Reading the interface of a minibinder for an SHSP domain-containing protein

The binder covered a stretch of β-strands on the target, where phenylalanine, valine and leucine side chains lay among polar and charged loops. The target was an SHSP (small heat shock protein) domain-containing protein from Ericales, possibly just one domain of it, and the binder was a 77-residue miniprotein. All structures and binding effects described here came from computational prediction, not from laboratory tests.

Target sequence: MENQDKPVVVLTGTAKEGKAGLPLGTVDIGRSENAYLFRVGLPGVRRNARDLKCDIHADGRVHIEGVAGDARIVKDKSAYDMKVKQLCPSGPFTITFGLPGPVDPRLSFFNFRGDGVLEVVVLSKSP

Starting binder: QSYNFDDSLKKQLKNLKSVDYDQLSKSEIKEVVKIIKDQLEYYREYFAKNGASEEDREILKEMEKIAEDLIEKYLNQ

Backbone model:
């Protein structure tokens, strides 16, 4: 008889795992002959965010920092009792990783896709 | 170095203008040209859907000129 007043929330498929969707800070890294491609999941980060920075260092280190916002259509958060919370929380974040080798940071091409993915190509320097 | 997304196209254009392309191999120049062309295609489609400011259009024109100049100077036979 426990919790008989609670509605049952049923999660199926990939939602049951609680890891579906684009997590903040997941990274794809690829290489061509002369460049690295990396992609970073930035859900909740706006394209015009003033606090989003991406530093690429010549040795290949990448440092990304910013603030994930809560862009709601529903204004009053207290109107709803959240029964399931699987999305990444809002707030400040830091993402760091290394590319496989050195790069030329001046030849970096940044594209913030409409699906919340930061896509970057940066020219590599052969050793 | 650091990238601020408020003026990303403008900053990318400034970076492209600052590069000493004589220091790059022909293969690296080909890569830069390909990347610029991919970006031009992406942003032309994006702006056709969402609108473009006069500054946006000017930046794309300057990026295209950089690619054309690179082809002529380093890649033409």

At the start, the binder's N-terminal loop ran alongside target C54 and I56, while helix 1, helix 2 and the loop between them gathered around target L107 and F109. Each round made replacements in the baseline, the best design so far. Residues belong to the binder unless marked as the target's.

1. Against the baseline, D6->E + E31->D likely tied on binding. The longer E6 lost the salt bridge that D6 had made with target R50. In helix 2, the shorter D31 hydrogen-bonded to target N34 instead of S32, and S27 lost hydrogen bonds to the same target loop. These polar contacts therefore seemed somewhat negotiable.

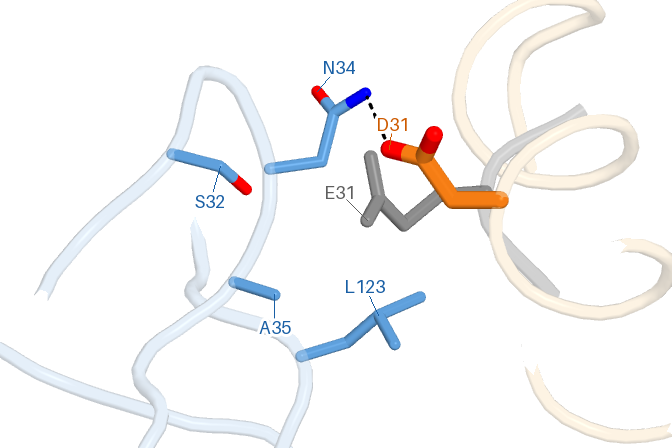
E31->D beside target S32, N34, A35 and L123, with the old side chain gray, the new one orange and target residues blue. These views use one predicted model apiece and draw its polar contacts as dashes; only those that persist from model to model count as bonds in the text.

2. For S2->A + V19->I, the predicted result was parity with the baseline. Position 2 only brushed the target with either side chain. In the loop between the helices, the larger I19 kept target L107 and also reached F109, but S27 and E28 lost contacts near target N34. Gains and losses may have cancelled, and the baseline stayed.

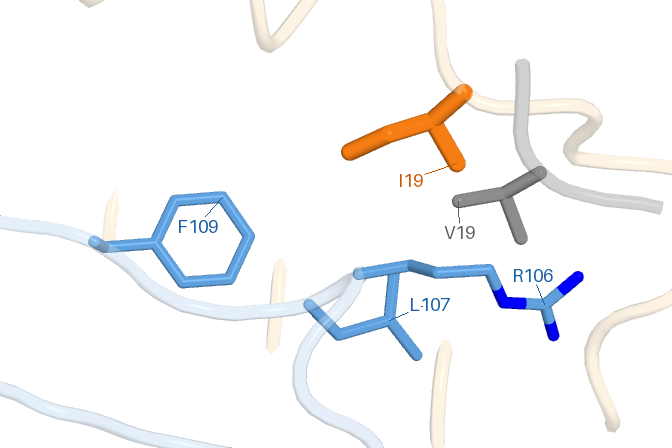
V19->I with target R106, L107 and F109.

3. The F5->V + N15->E + Y46->K variant was expected to bind more weakly than the baseline. No reliable pose emerged, so its contacts could not be read. F5 had rested on target L52 and L118, which a small valine might not reach. N15 had only grazed target R106, while Y46 had lain against target R47, where lysine would bring like charges together. Any of these could have mattered.

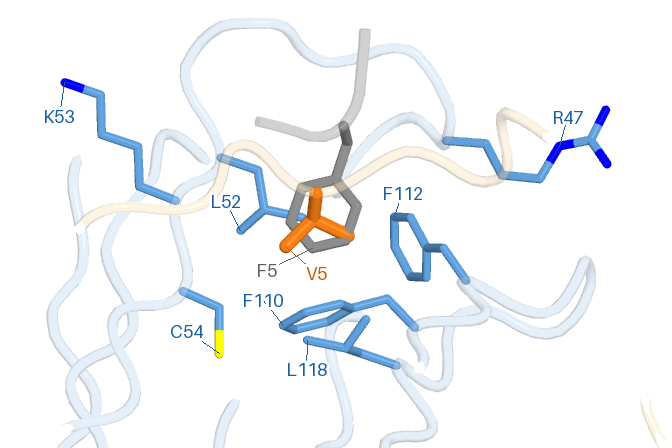
F5->V with target R47, L52, F110, F112 and L118 among the residues shown.

4. With N4->H + S27->N + Y42->W, the modelled binder held the target less firmly. H4 found target K53, but N27, early in helix 2, lost the hydrogen bonds S27 had made to target E33 and N34. The bulky W42 skimmed the surface much as tyrosine had. Position 27 was a possible cause, although other variants had shed some of its bonds and still tied.

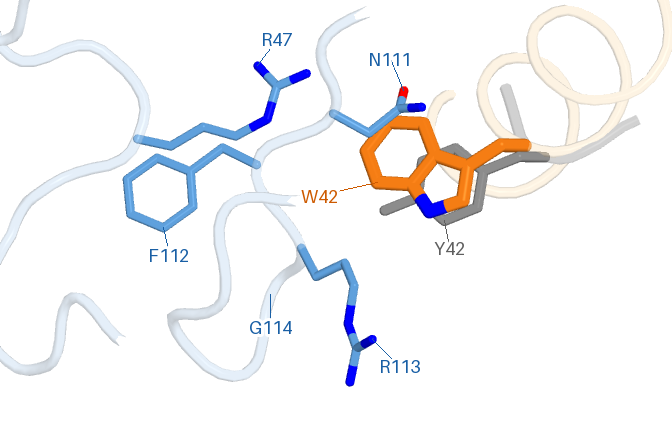
Y42->W with target R47, N111, F112, R113 and G114.

5. Q1->S came out equivalent to the baseline in predicted binding. The first residue kept its backbone-to-backbone hydrogen bond with target I56. Such a bond uses no side-chain atoms, which probably explained the indifference.

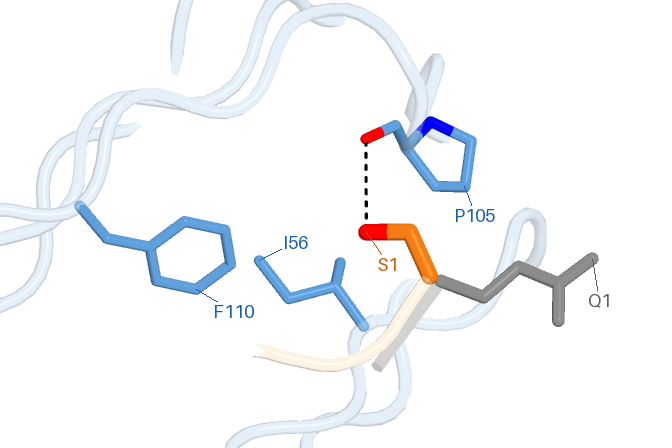
Q1->S with target I56, P105 and F110.

6. N4->Y was probably indistinguishable from the baseline in predicted binding. Asparagine had hardly met target R50 and L52, whereas tyrosine lay against target K53. An aromatic ring can cover the hydrocarbon part of a lysine, but the contact brought no evident benefit, and the starting design remained the baseline.

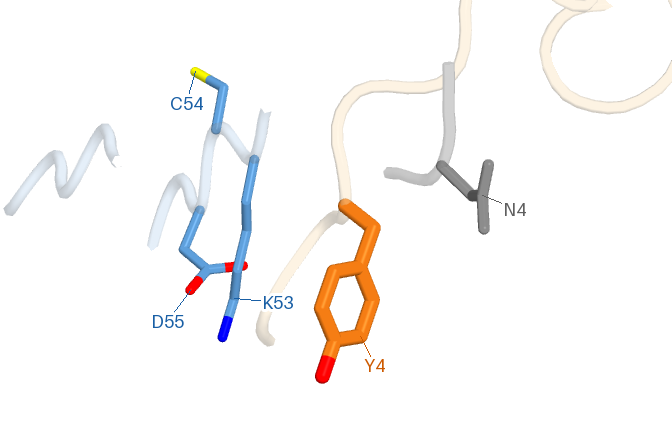
N4->Y with target K53, C54 and D55, the old binder overlaid on the new pose.

7. Against the baseline, E28->D + Y43->F likely lost on binding. The complex could not be placed with confidence. Both helix 2 replacements were chemically modest: one shortened the acid that had touched target N34, and the other removed the hydroxyl from a tyrosine that had hydrogen-bonded to target N111. Their effects could not be separated.

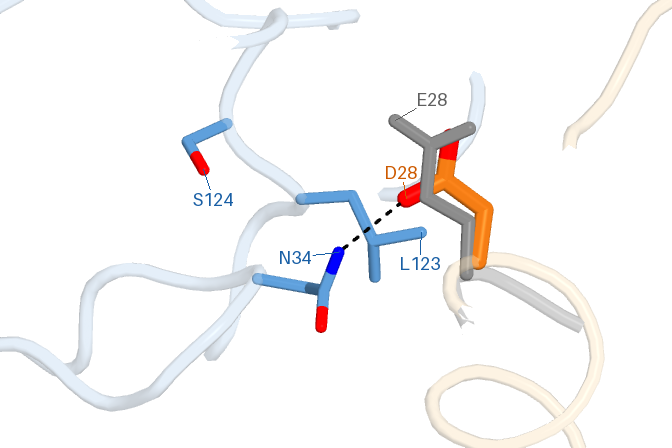
E28->D with target N34, L123 and S124.

8. The prediction for Y3->M + N15->Q was a loss relative to the baseline. Y3 had paired its backbone with target C54 and packed against target C54 and F110; M3 made no lasting contact. Q15, in helix 1, gained hydrogen bonds to the backbone of target R106 and S108, but the salt bridge from D6 to target R50 disappeared. The N-terminal loop may have slipped without gaining a substitute hold.

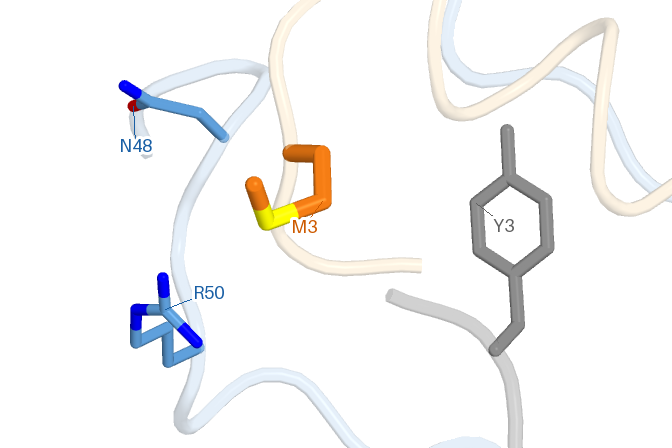
Y3->M with target N48 and R50, the old binder overlaid on the new pose.

9. The S2->V + Q12->I variant was expected to bind more weakly than the baseline. V2 settled against target D55, but I12 lost its hold on the target. From helix 1, Q12 had both packed against target F109 and F110 and hydrogen-bonded to the F110 backbone. Isoleucine has no polar tip for that job, a plausible but unisolated cause. S27 and V32 also lost contacts.

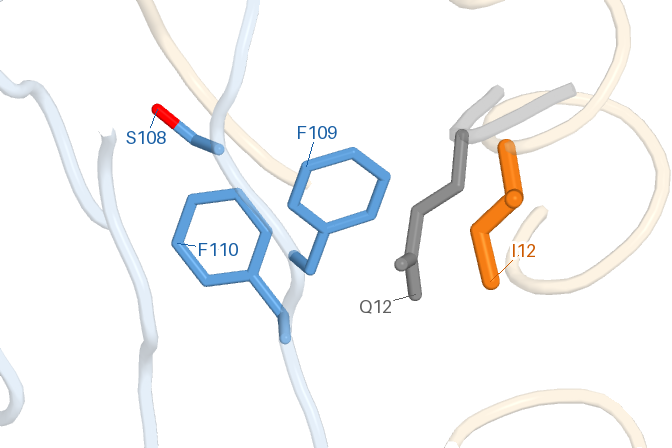
Q12->I with target S108, F109 and F110.

10. With V19->I alone, the modelled binder held the target just as firmly. Isoleucine again touched both target L107 and F109, while V32 lost target L123 and Q39 lost its packing against target F109. The extra carbon appeared to redistribute contact rather than add to it, so valine stayed.

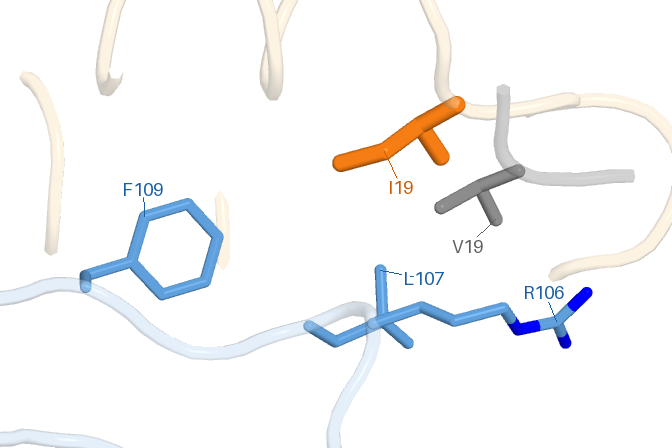
V19->I with target R106, L107 and F109.

11. L24->F + E31->P + I36->Q came out weaker than the baseline in predicted binding. No trustworthy pose was found. L24 had packed against target L107, E31 had hydrogen-bonded to target S32, and I36 had sat at the fringe of target F109. Proline lacks the backbone NH a helix needs and may have distorted helix 2, though a bulkier residue 24 or a polar residue 36 could also have hurt.

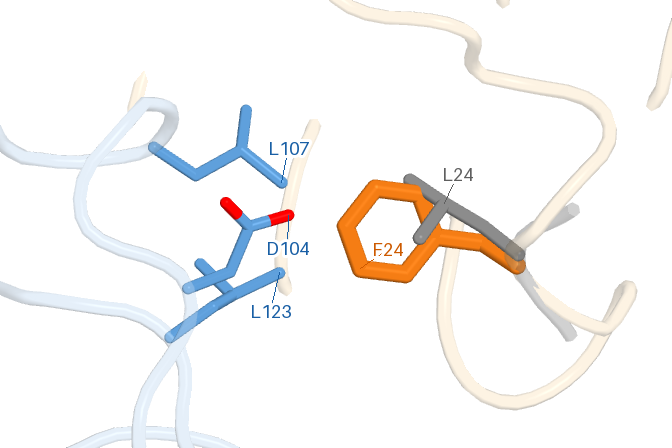
L24->F with target D104, L107 and L123, the variant overlaid on the earlier design's pose.

12. Y3->K + L9->Y was predicted to bind more tightly than the baseline. K3 gave up tyrosine's contacts with target C54 and F110 and hydrogen-bonded to target S108 instead. Position 9, in helix 1, made no steady contact before or after. Q12 moved its hydrogen bond from the backbone of target F110 to that of S108, and the backbones of S2 and S18 bonded to target D55 and R106. Unlike methionine, lysine offered a polar tip, which may have supported this arrangement, but an indirect effect of Y9 was also possible. Both replacements entered the baseline.

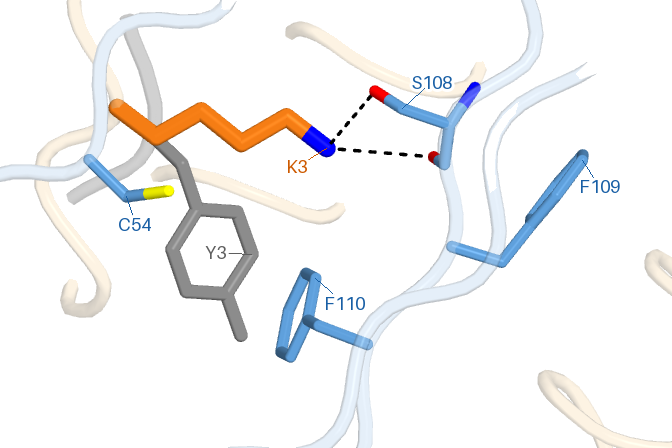
Y3->K with target C54, S108, F109 and F110.

13. Against the new baseline, L24->F + E28->D + Y42->L likely lost on binding by a wide margin. F24 packed against target L107 and D28 hydrogen-bonded to target N34, so neither looked harmful locally, though each had appeared in an earlier loss. In this baseline, Y42 had hydrogen-bonded to target R47 and lain against R47 and N111; leucine, shorter and without a hydroxyl, barely reached N111. F5 also left target L52 and F110, so the damage may have been spread out.

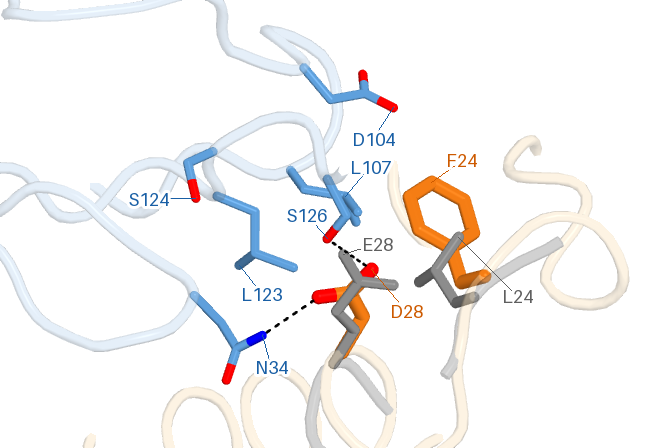
E28->D and L24->F with target N34, D104, L107, L123, S124 and S126.

14. For S2->F + S27->Y + Y43->D, the predicted result was a large loss relative to the baseline. The pose was too uncertain to interpret. Bulky rings replaced the small serines that had hydrogen-bonded to target D55 and N34, and may not have fitted. Aspartate also put a charge where Y43 had grazed the hydrophobic target F110.

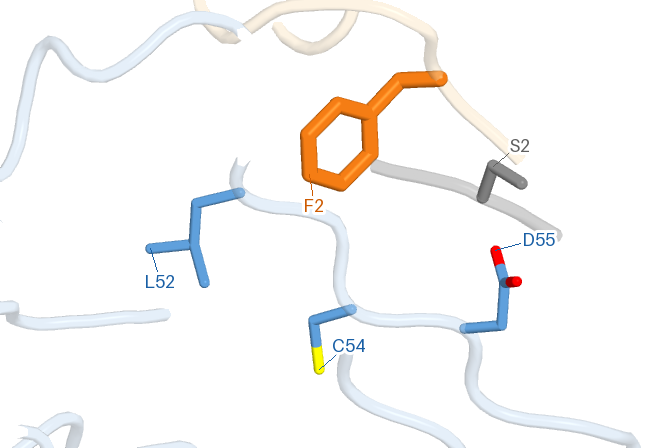
S2->F with target L52, C54 and D55, the variant overlaid on the earlier design's pose.

15. The S8->T + Q39->D variant was expected to bind more weakly than the baseline. T8, in helix 1, just brushed target F110. In helix 2, D39 still packed against target F109 but lost glutamine's hydrogen bond to the target F110 backbone. Aspartate is shorter, charged and unable to donate a hydrogen bond, making it the likelier culprit.

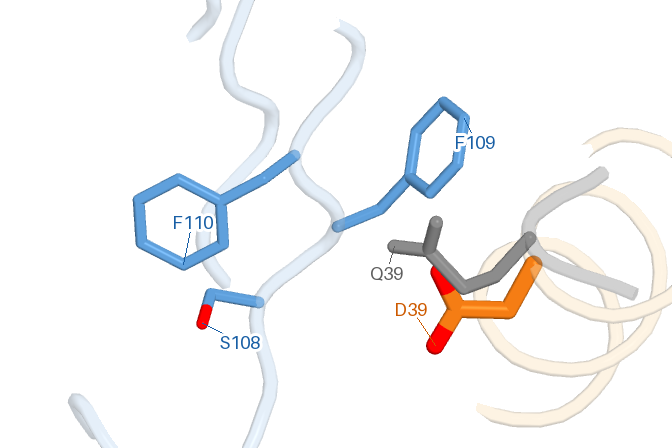
Q39->D with target S108, F109 and F110.

16. With I35->L, the modelled binder held the target more firmly. Both side chains packed against target F109 and V121 from helix 2, and Q12 and E31 actually lost some packing, so the contacts did not explain the gain. Leucine branches farther from the backbone and generally suits helices better, which may have improved the fit. L35 was carried forward.

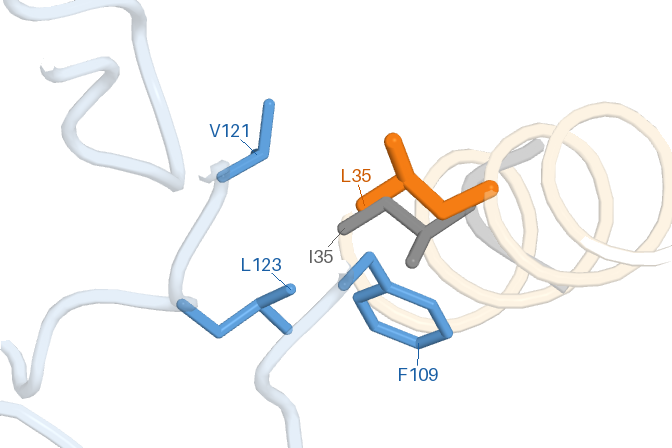
I35->L with target F109, V121 and L123.

17. N4->Y + Y46->L + N50->F came out stronger than the baseline in predicted binding. Y4 and F50, the latter in helix 2, both packed against target N48, while L46 largely withdrew from target R47. Q39 gained packing against target F110, and Y42 against target F110 and F112, suggesting that helix 2 sat closer to that strand. N4->Y alone had tied in an earlier baseline, so the gain may have needed its partners or the changed setting. All three were kept.

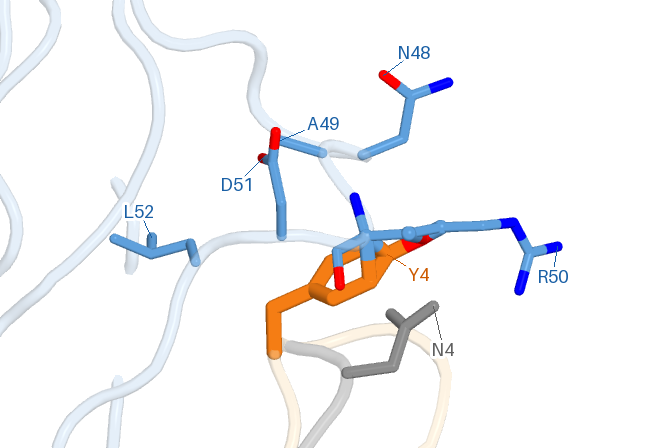
N4->Y with target N48, A49, R50, D51 and L52.

The best design overall combined Y3->K + N4->Y + L9->Y + I35->L + Y46->L + N50->F. It had a confidently modelled interface and was predicted to bind far better than the start.

Final binder: QSKYFDDSYKKQLKNLKSVDYDQLSKSEIKEVVKLIKDQLEYYRELFAKFGASEEDREILKEMEKIAEDLIEKYLNQ

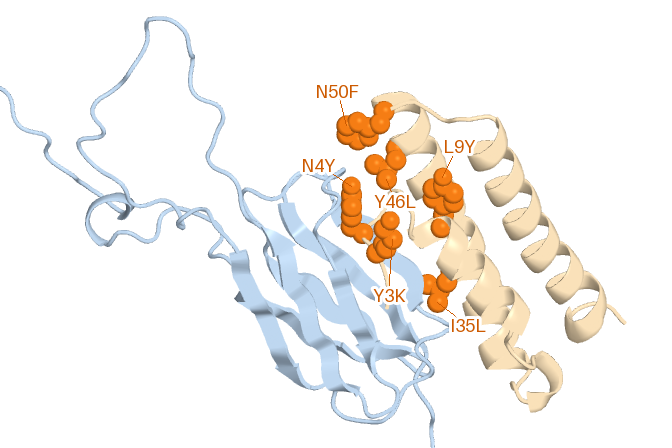
The whole final complex, with the target pale blue, the binder pale orange and side chains that differ from the start as orange spheres.

The predictions favored hydrophobic cover for target L107, F109, V121 and L123, supplied by L16, V19, V32, L35 and I36. Leucine at 35 was the only replacement shown to help on its own. Along the target strand from S108 to F112, they favored side chains that could hydrogen-bond to the backbone: glutamine at 12 and 39, and tyrosine at 42, whose ring also covered target F110 to F112. At the rim, the final model placed aromatic residues 4 and 50 against target N48, acidic D6 and E45 against target R50 and R47, and a small polar S27 beside target N34.

The predictions disfavored variants that removed the polar tips at 12, 39 or 42, enlarged S27, shrank F5, replaced Y43, put proline into helix 2, or carried F24 or D28. All of these came in combinations, so they remained cautions rather than proven individual faults.